The target is the [ribosomal protein bS18]-alanine N-acetyltransferase of a Halanaerobiaceae bacterium. The site covers part of a beta sheet, a charged helix beside it and several loops bearing aromatic residues.

Target sequence: MYIEIVSMKETHLDDVLRIEEDSFPDPWSLRSFCREIKENPYAHYFVALNSSKVIGYIGGWVIIDELHITNLAVDPLYRRKGIARKLLNRLVVRAKQEGSLRVTLEVRVSNSSAIALYKKYGFIPVGCRPKYYTNDHEDALIMWKEIIDEGE

The starting design, a helical minibinder of 84 residues: SIEKEKELEKVKEQVREIAEKTKGRKKQREKVADLLVAHADLFADEKYMARILLFLFNLEPILFQDPDIHYIILAVADQIAANQ

Here is the predicted structure of the unmutated complex.
């Protein structure tokens, strides 16, 4: 399997939305994704392609010296193949090029597989936002990582 | 400038008031968007827009989710474009 990571474009959005709706109880709309990639100057979004098919995506906002990861999902049929880590690397490299010194995200406290992935990538938990997710009032774990110059 | 800095701090105070006095995250984001839109000349300067976004990300106890921040960004962008 050959995985290519490219910038998210409108032609990818049907596949992105399918994965989004399967992955999250509170999915973004097609219009929101479209406006995000076309109109938000802070946004950087990438897709993972397998022979032109979108099998994962990541996005975030680079603001001054911080990357705020907004979205990361991998098609369930393609999990455990390192795709999420490749997507994360790609966005963090872009953020570093844009001057980011640190990365932050929110993740459901129940999402143990995502938390394990983020910890393995060097994120640490720093706090909790109570009842953050409006659909079921689940808490969010706040995690962040310093972007440092060693071994880059 | 000193005037832009004072304006930004005033906007931050008003955001905190919206957070404290307005019930419901949807109404909160609408009022914050309206507030920032009213200051679109300030936020057309990318430095001030970036600073208010970081303030919103770190605001406690308001717990805006990414879709709420997204809504606010786009509302301001729409007004800046309309002003040109």
């Amino acid at each position: 399997m050959y995985i290519e990571i490219v910038s998210m474009k409108e032609t990818h959005l049907d596949d992105v939305l399918r994965i989004e709706e399967d992955s999250f109880p509170d999915p973004w709309s097609l219009r929101s994704f479209c406006r995000e990639i076309k109109e938000n100057p802070y946004a950087h979004y990438f897709v993972a392609l397998n022979s032109s098919k979108v099998i994962g995506y990541i996005g975030g906002w680079v603001i001054i010296d911080e990357l705020h990861i907004t979205n990361l999902a991998v098609d369930p049929l393609y999990r455990r193949k390192g795709i999420a880590r490749k997507l994360l690397n790609r966005l963090v490299v872009r953020a570093k090029q844009e001057g980011s010194l640190r990365v932050t995200l929110e993740v459901r406290v129940s999402n143990s597989s995502a938390i394990a992935l983020y910890k393995k990538y060097g994120f640490i938990p720093v706090g909790c936002r109570p009842k953050y997710y409006t659909n079921d009032h689940e808490d969010a774990l706040i995690m962040w990582k310093e972007i440092i110059d060693e071994g880059e | 400038s000193i005037e832009k800095e004072k304006e930004l701090e005033k906007v931050k105070e008003q955001v905190r008031e919206i957070a404290e006095k307005t019930k419901g995250r949807k109404k909160q984001r609408e009022k914050v968007a309206d507030l920032l839109v009213a200051h679109a000349d300030l936020f057309a300067d990318e430095k001030y827009m970036a600073r208010i976004l970081l303030f919103l990300f770190n605001l406690e106890p308001i717990l805006f989710q990414d879709p709420d921040i997204h809504y606010i960004i786009l509302a301001v962008a729409d007004q800046i474009a309309a002003n040109q």

All structures here are computer models, and every effect on binding is predicted from them rather than measured. Each mutant is compared with the parent sequence, meaning the best design so far. Target residues are always labelled as such, and all others belong to the binder.

## Mutant 1: E46->Y + I62->Q

E46, in helix 3, has no steady partner on the target, and the loop residue I62 only grazes target R129. The pair is expected to hurt badly. The mutant cannot be placed reliably on the target, and the sparse original contacts do not explain why.

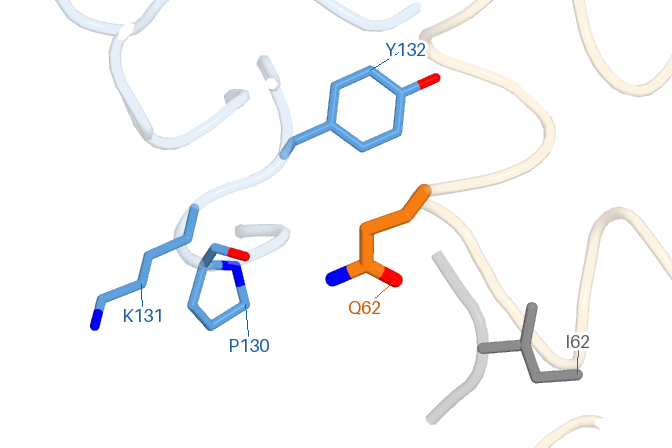
I62->Q is laid onto the parent's pose near target P130, K131 and Y132, with the old side chain gray, the new one orange and target residues blue. Dashes in these pictures mark polar contacts in a single prediction; some don't hold up in repeat predictions, and the text doesn't count them.

## Mutant 2: A38->K + H70->N

A38, in helix 2, makes no lasting target contact, whereas H70, in helix 4, hydrogen-bonds to target E36 and rests against target W61. The result is a predicted loss, with no dependable binding geometry. The smaller asparagine may be unable to serve both partners, though the added lysine could also be responsible.

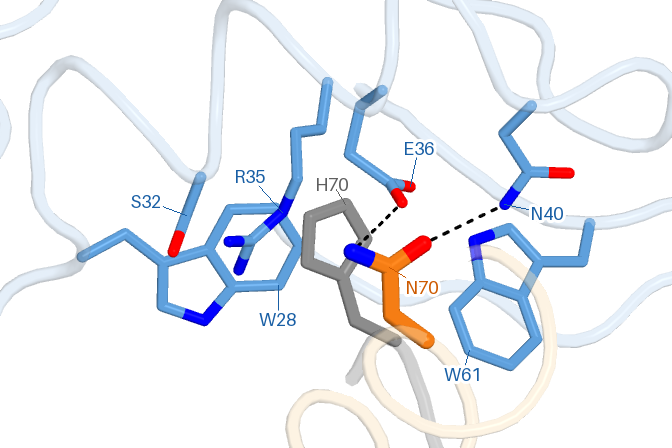
H70->N is shown among target W28, S32, E36 and W61.

## Mutant 3: R51->Y + F64->W

R51, in helix 3, brushes target I64, and the binder's loop residue F64 brushes target Y132. Predicted binding is essentially unchanged, so neither mutation is kept. Y51 leans on target I64 and the backbone of W64 hydrogen-bonds to target Y132, while D66 loses contact with target W61. These shifts may cancel out.

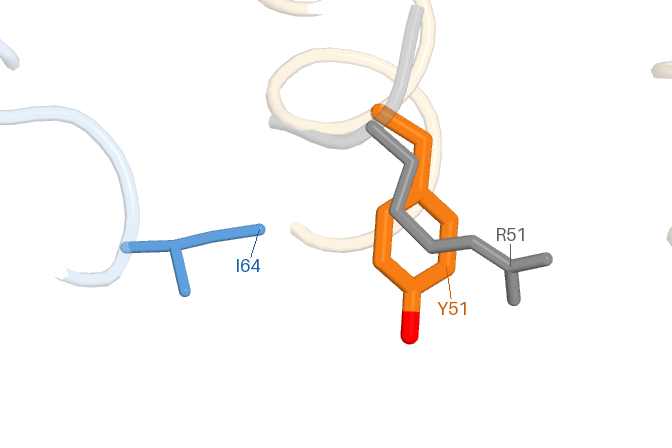
R51->Y appears beside target I64.

## Mutant 4: A50->M + D66->L

A50, in helix 3, sits against target I64, and D66, at the start of helix 4, touches target W61 and T70. Together the mutations are expected to hurt, and the modelled placement becomes uncertain. Methionine may crowd a space that fits alanine, or leucine may suit the helix start poorly.

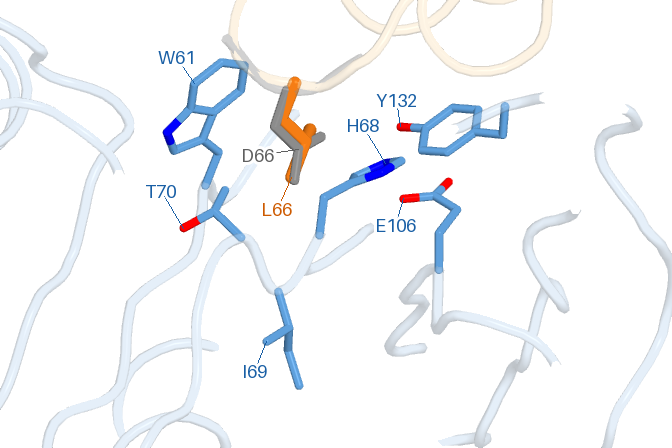
D66->L is drawn with target W61, H68, T70 and E106.

## Mutant 5: F57->Q

F57, in helix 3, lays its ring against target W61, I63 and H68, and its backbone hydrogen-bonds to target R129. This single mutation brings a large predicted loss, and no convincing complex emerges. Glutamine is polar and flexible, so it probably cannot replace a flat hydrophobic ring on this largely nonpolar stretch of sheet.

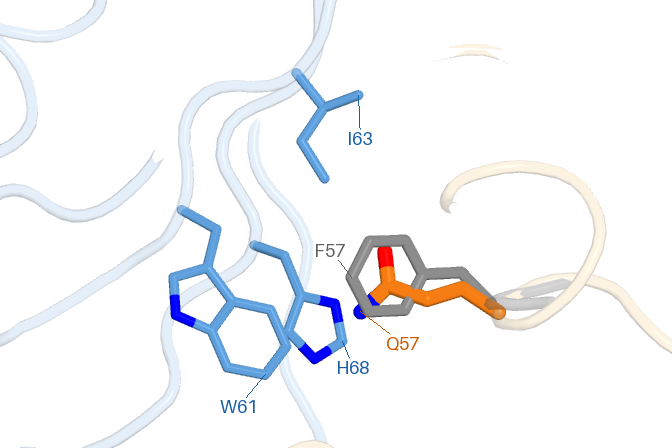
F57->Q is overlaid on the parent's pose beside target W61, I63 and H68.

## Mutant 6: R51->I

R51, with its glancing contact to target I64, now changes alone. The prediction is neutral, and the parent sequence stays. Isoleucine touches that residue just as lightly, which suggests a peripheral position where the positive charge matters little.

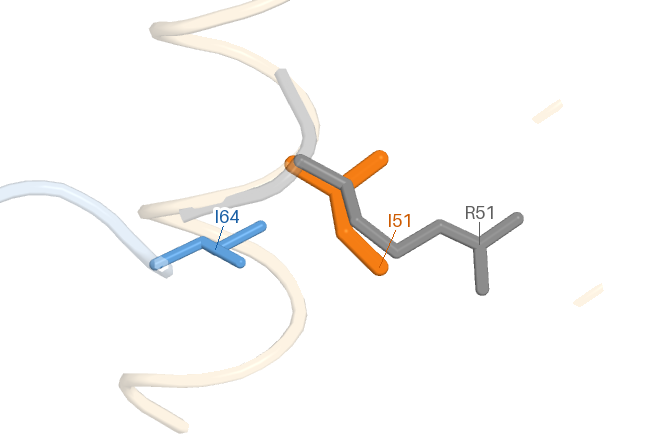
R51->I is seen next to target I64.

## Mutant 7: M49->D + F57->Y

M49, in helix 3, just reaches target Y42, while F57 lies on target W61, I63 and H68. This combination is a predicted loss and leaves the binding mode unresolved. Both mutations add polarity near aromatic target residues, so either the carboxylate or the hydroxyl could be costly to withdraw from water.

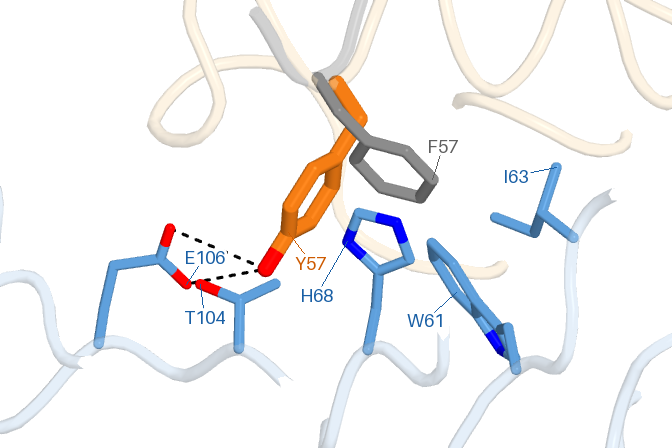
F57->Y is shown with target W61, I63, H68 and E106.

## Mutant 8: A50->F + L53->M

These positions lie a turn apart in helix 3, with A50 against target I64 and L53 against target Y42 and I63. Changing both is expected to hurt severely, and no trustworthy placement is found. Both bulky replacements for A50 have now accompanied losses. That hints at limited room, although neither was made alone.

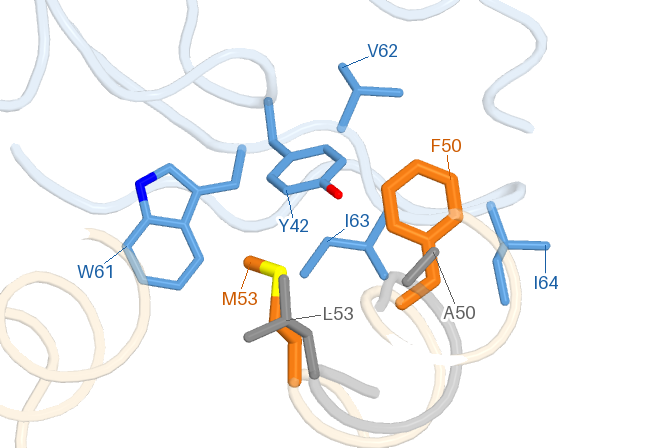
A50->F + L53->M are drawn with target Y42, W61, I63 and I64.

## Mutant 9: I73->Y + L74->F

In helix 4, I73 skims target N40, and L74 rests on target R35 and E39. The predicted gain is large, and this mutant becomes the parent sequence.

Y73 now lies against target N40, Y42 and W61, while F74 keeps leucine's partners and adds target N40. Helix 3 gains contacts too, with A50 reaching target Y42 and L53 reaching target W61, although D66 leaves that tryptophan. The larger rings probably fill space between the target's helix and sheet, but their individual shares are unknown.

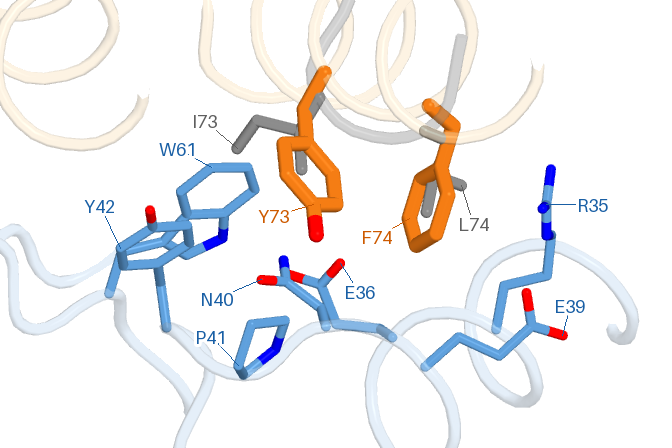
I73->Y + L74->F appear among target R35, E39, N40, Y42 and W61.

## Mutant 10: L53->W

In the new parent sequence, L53 nestles against target Y42 and W61. Tryptophan here is expected to hurt. It keeps both partners, and F57 picks up target T70, but F74 loses target N40. The bulky indole may push the neighbouring contacts out of their better arrangement.

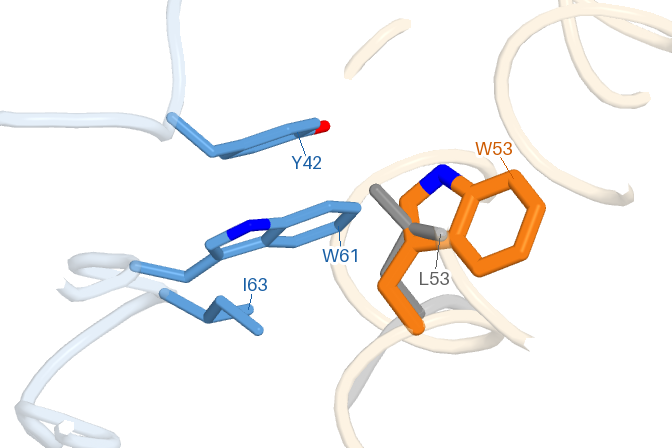
L53->W is shown beside target Y42, W61 and I63.

## Mutant 11: R25->F + F57->Y

R25, in helix 2, hydrogen-bonds to the backbone of target Y132, and F57 covers target W61, I63 and H68. A predicted loss follows. F25 finds no steady partner, and Y57 loses target W61, which H70 now touches. Either lost interaction could matter, though a second setback involving Y57 suggests that the hydroxyl fits poorly.

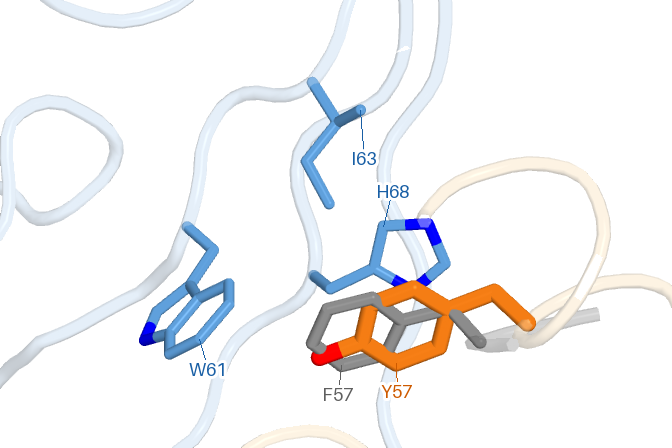
F57->Y is drawn with target W61, I63 and H68.

## Mutant 12: D66->P

D66 touches target T70 and holds its negative charge close to that of target E106. Proline is expected to help, and it is carried forward.

P66 keeps the contact with target T70. Nearby, L63 settles onto target R129 and Y132 and P67 onto target W28, while I62 lets go of target R129. Relief of charge repulsion is a likely reason, and proline is well suited to a helix's first turn. Leucine also removed the charge in mutant 4, but it lacks proline's rigidity and came with A50->M.

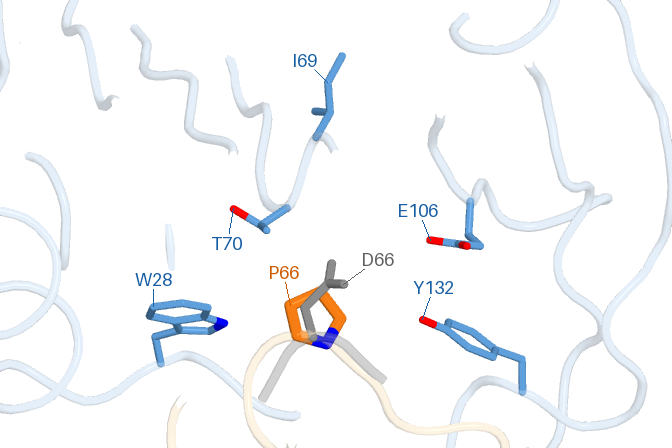
D66->P is seen with target W28, T70, E106 and Y132.

## Mutant 13: F64->L + P67->Q

F64 makes only light contact with target Y132, and P67, in helix 4, rests on target W28. The pair gives a predicted gain, so both mutations join the parent sequence.

The backbone of L64 hydrogen-bonds to target Y132. Q67 stays on target W28 and adds a hydrogen bond to the backbone of target D26, which proline's side chain cannot offer. R25 now forms a salt bridge with target D26 and a hydrogen bond with target T134, and H70 reaches target W28, while A50 and L63 give up some packing. The richer polar network may explain the gain, but neither mutation can be credited alone.

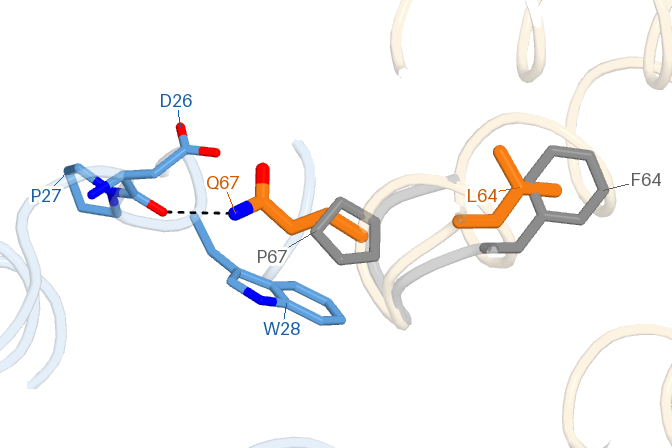
F64->L + P67->Q are shown with target D26, P27 and W28.

## Mutant 14: R25->H + Q67->M

R25 bonds to target D26 and T134, while Q67 engages target W28 and the backbone of target D26. Expected binding stays about level, and the parent sequence is retained. The polar bonds disappear, but H25 leans on target T134 and M67 on target W28 and S32. A50 also regains target Y42, and Y73 regains target N40, so added packing may make up the difference.

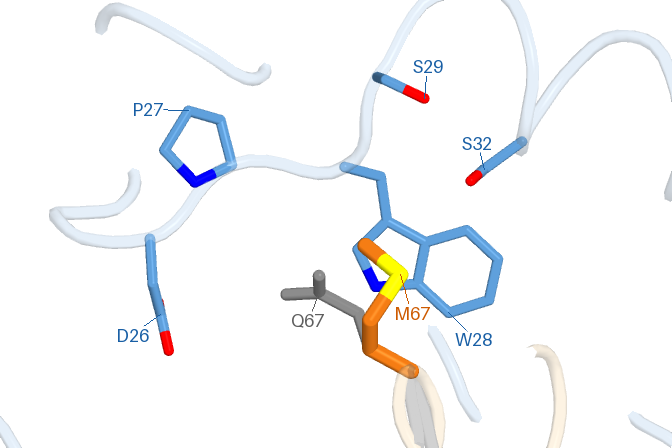
Q67->M appears near target D26, W28 and S32.

## Mutant 15: E46->D

E46 lies at the rim of the interface, in faint contact with target Y42. No real change is predicted, and glutamate stays. Aspartate keeps both the charge and the faint contact, so its shorter reach probably matters little.

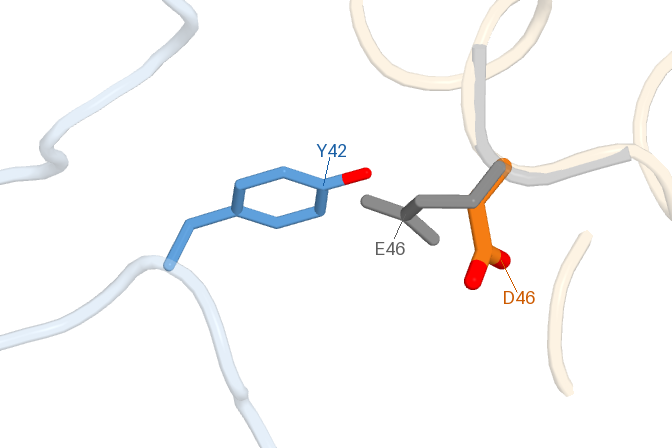
E46->D is drawn beside target Y42.

## Mutant 16: L53->R + L64->F

L53 sits against target Y42 and W61, and the backbone of L64 bonds to target Y132. The outcome is a heavy predicted loss.

R53 keeps target Y42 but loses target W61, and F64 lacks the backbone bond. L54 slips off target I64, and R25 trades its bonds to target D26 and T134 for the backbone of target K131 and Y132. A charge in an aromatic patch is a plausible cause, but the mutant also undoes part of mutant 13, so the blame may be shared.

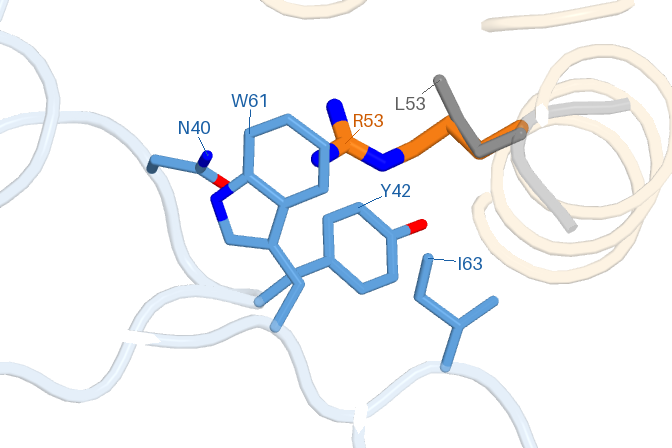
L53->R is shown among target N40, Y42, W61 and I63.

## The best design and what the target wants

The best design is mutant 13, which carries F64->L + D66->P + P67->Q + I73->Y + L74->F. It has a confidently modelled interface and a large predicted gain over the start.

Its sequence: SIEKEKELEKVKEQVREIAEKTKGRKKQREKVADLLVAHADLFADEKYMARILLFLFNLEPILLQPQDIHYIYFAVADQIAANQ

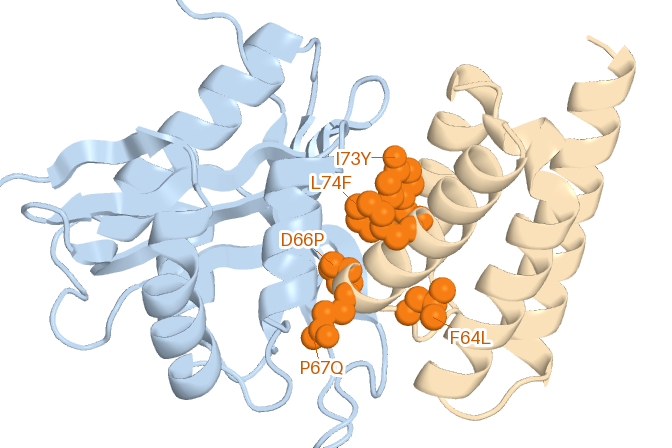
The whole final complex shows the target in pale blue and the binder in pale orange, with side chains that differ from the start as orange spheres.

The predictions favor a hydrophobic centre over target Y42, W61 and I63, built from phenylalanine at binder position 57 and leucine at 53, with L54 alongside. They also favor the aromatic pair Y73 and F74, which extends that packing to target R35, E39 and N40. At the start of helix 4, near target E106, proline is preferred to aspartate, and L64 with Q67 adds a further predicted gain.

Around this centre, the modelled interface uses polar side chains: H70 with target E36, R25 with target D26, N58 with target E66 and D78 with target R35. None of these is varied alone, and at 25 and 67 packing appears able to stand in for polar bonds. The single mutations at 46 and 51 make little predicted difference.

The clearest things to avoid are glutamine at 57, tryptophan at 53 and an acid at 66. Paired mutations argue less firmly against tyrosine at 57, arginine at 53, asparagine at 70 and bulky side chains at 50.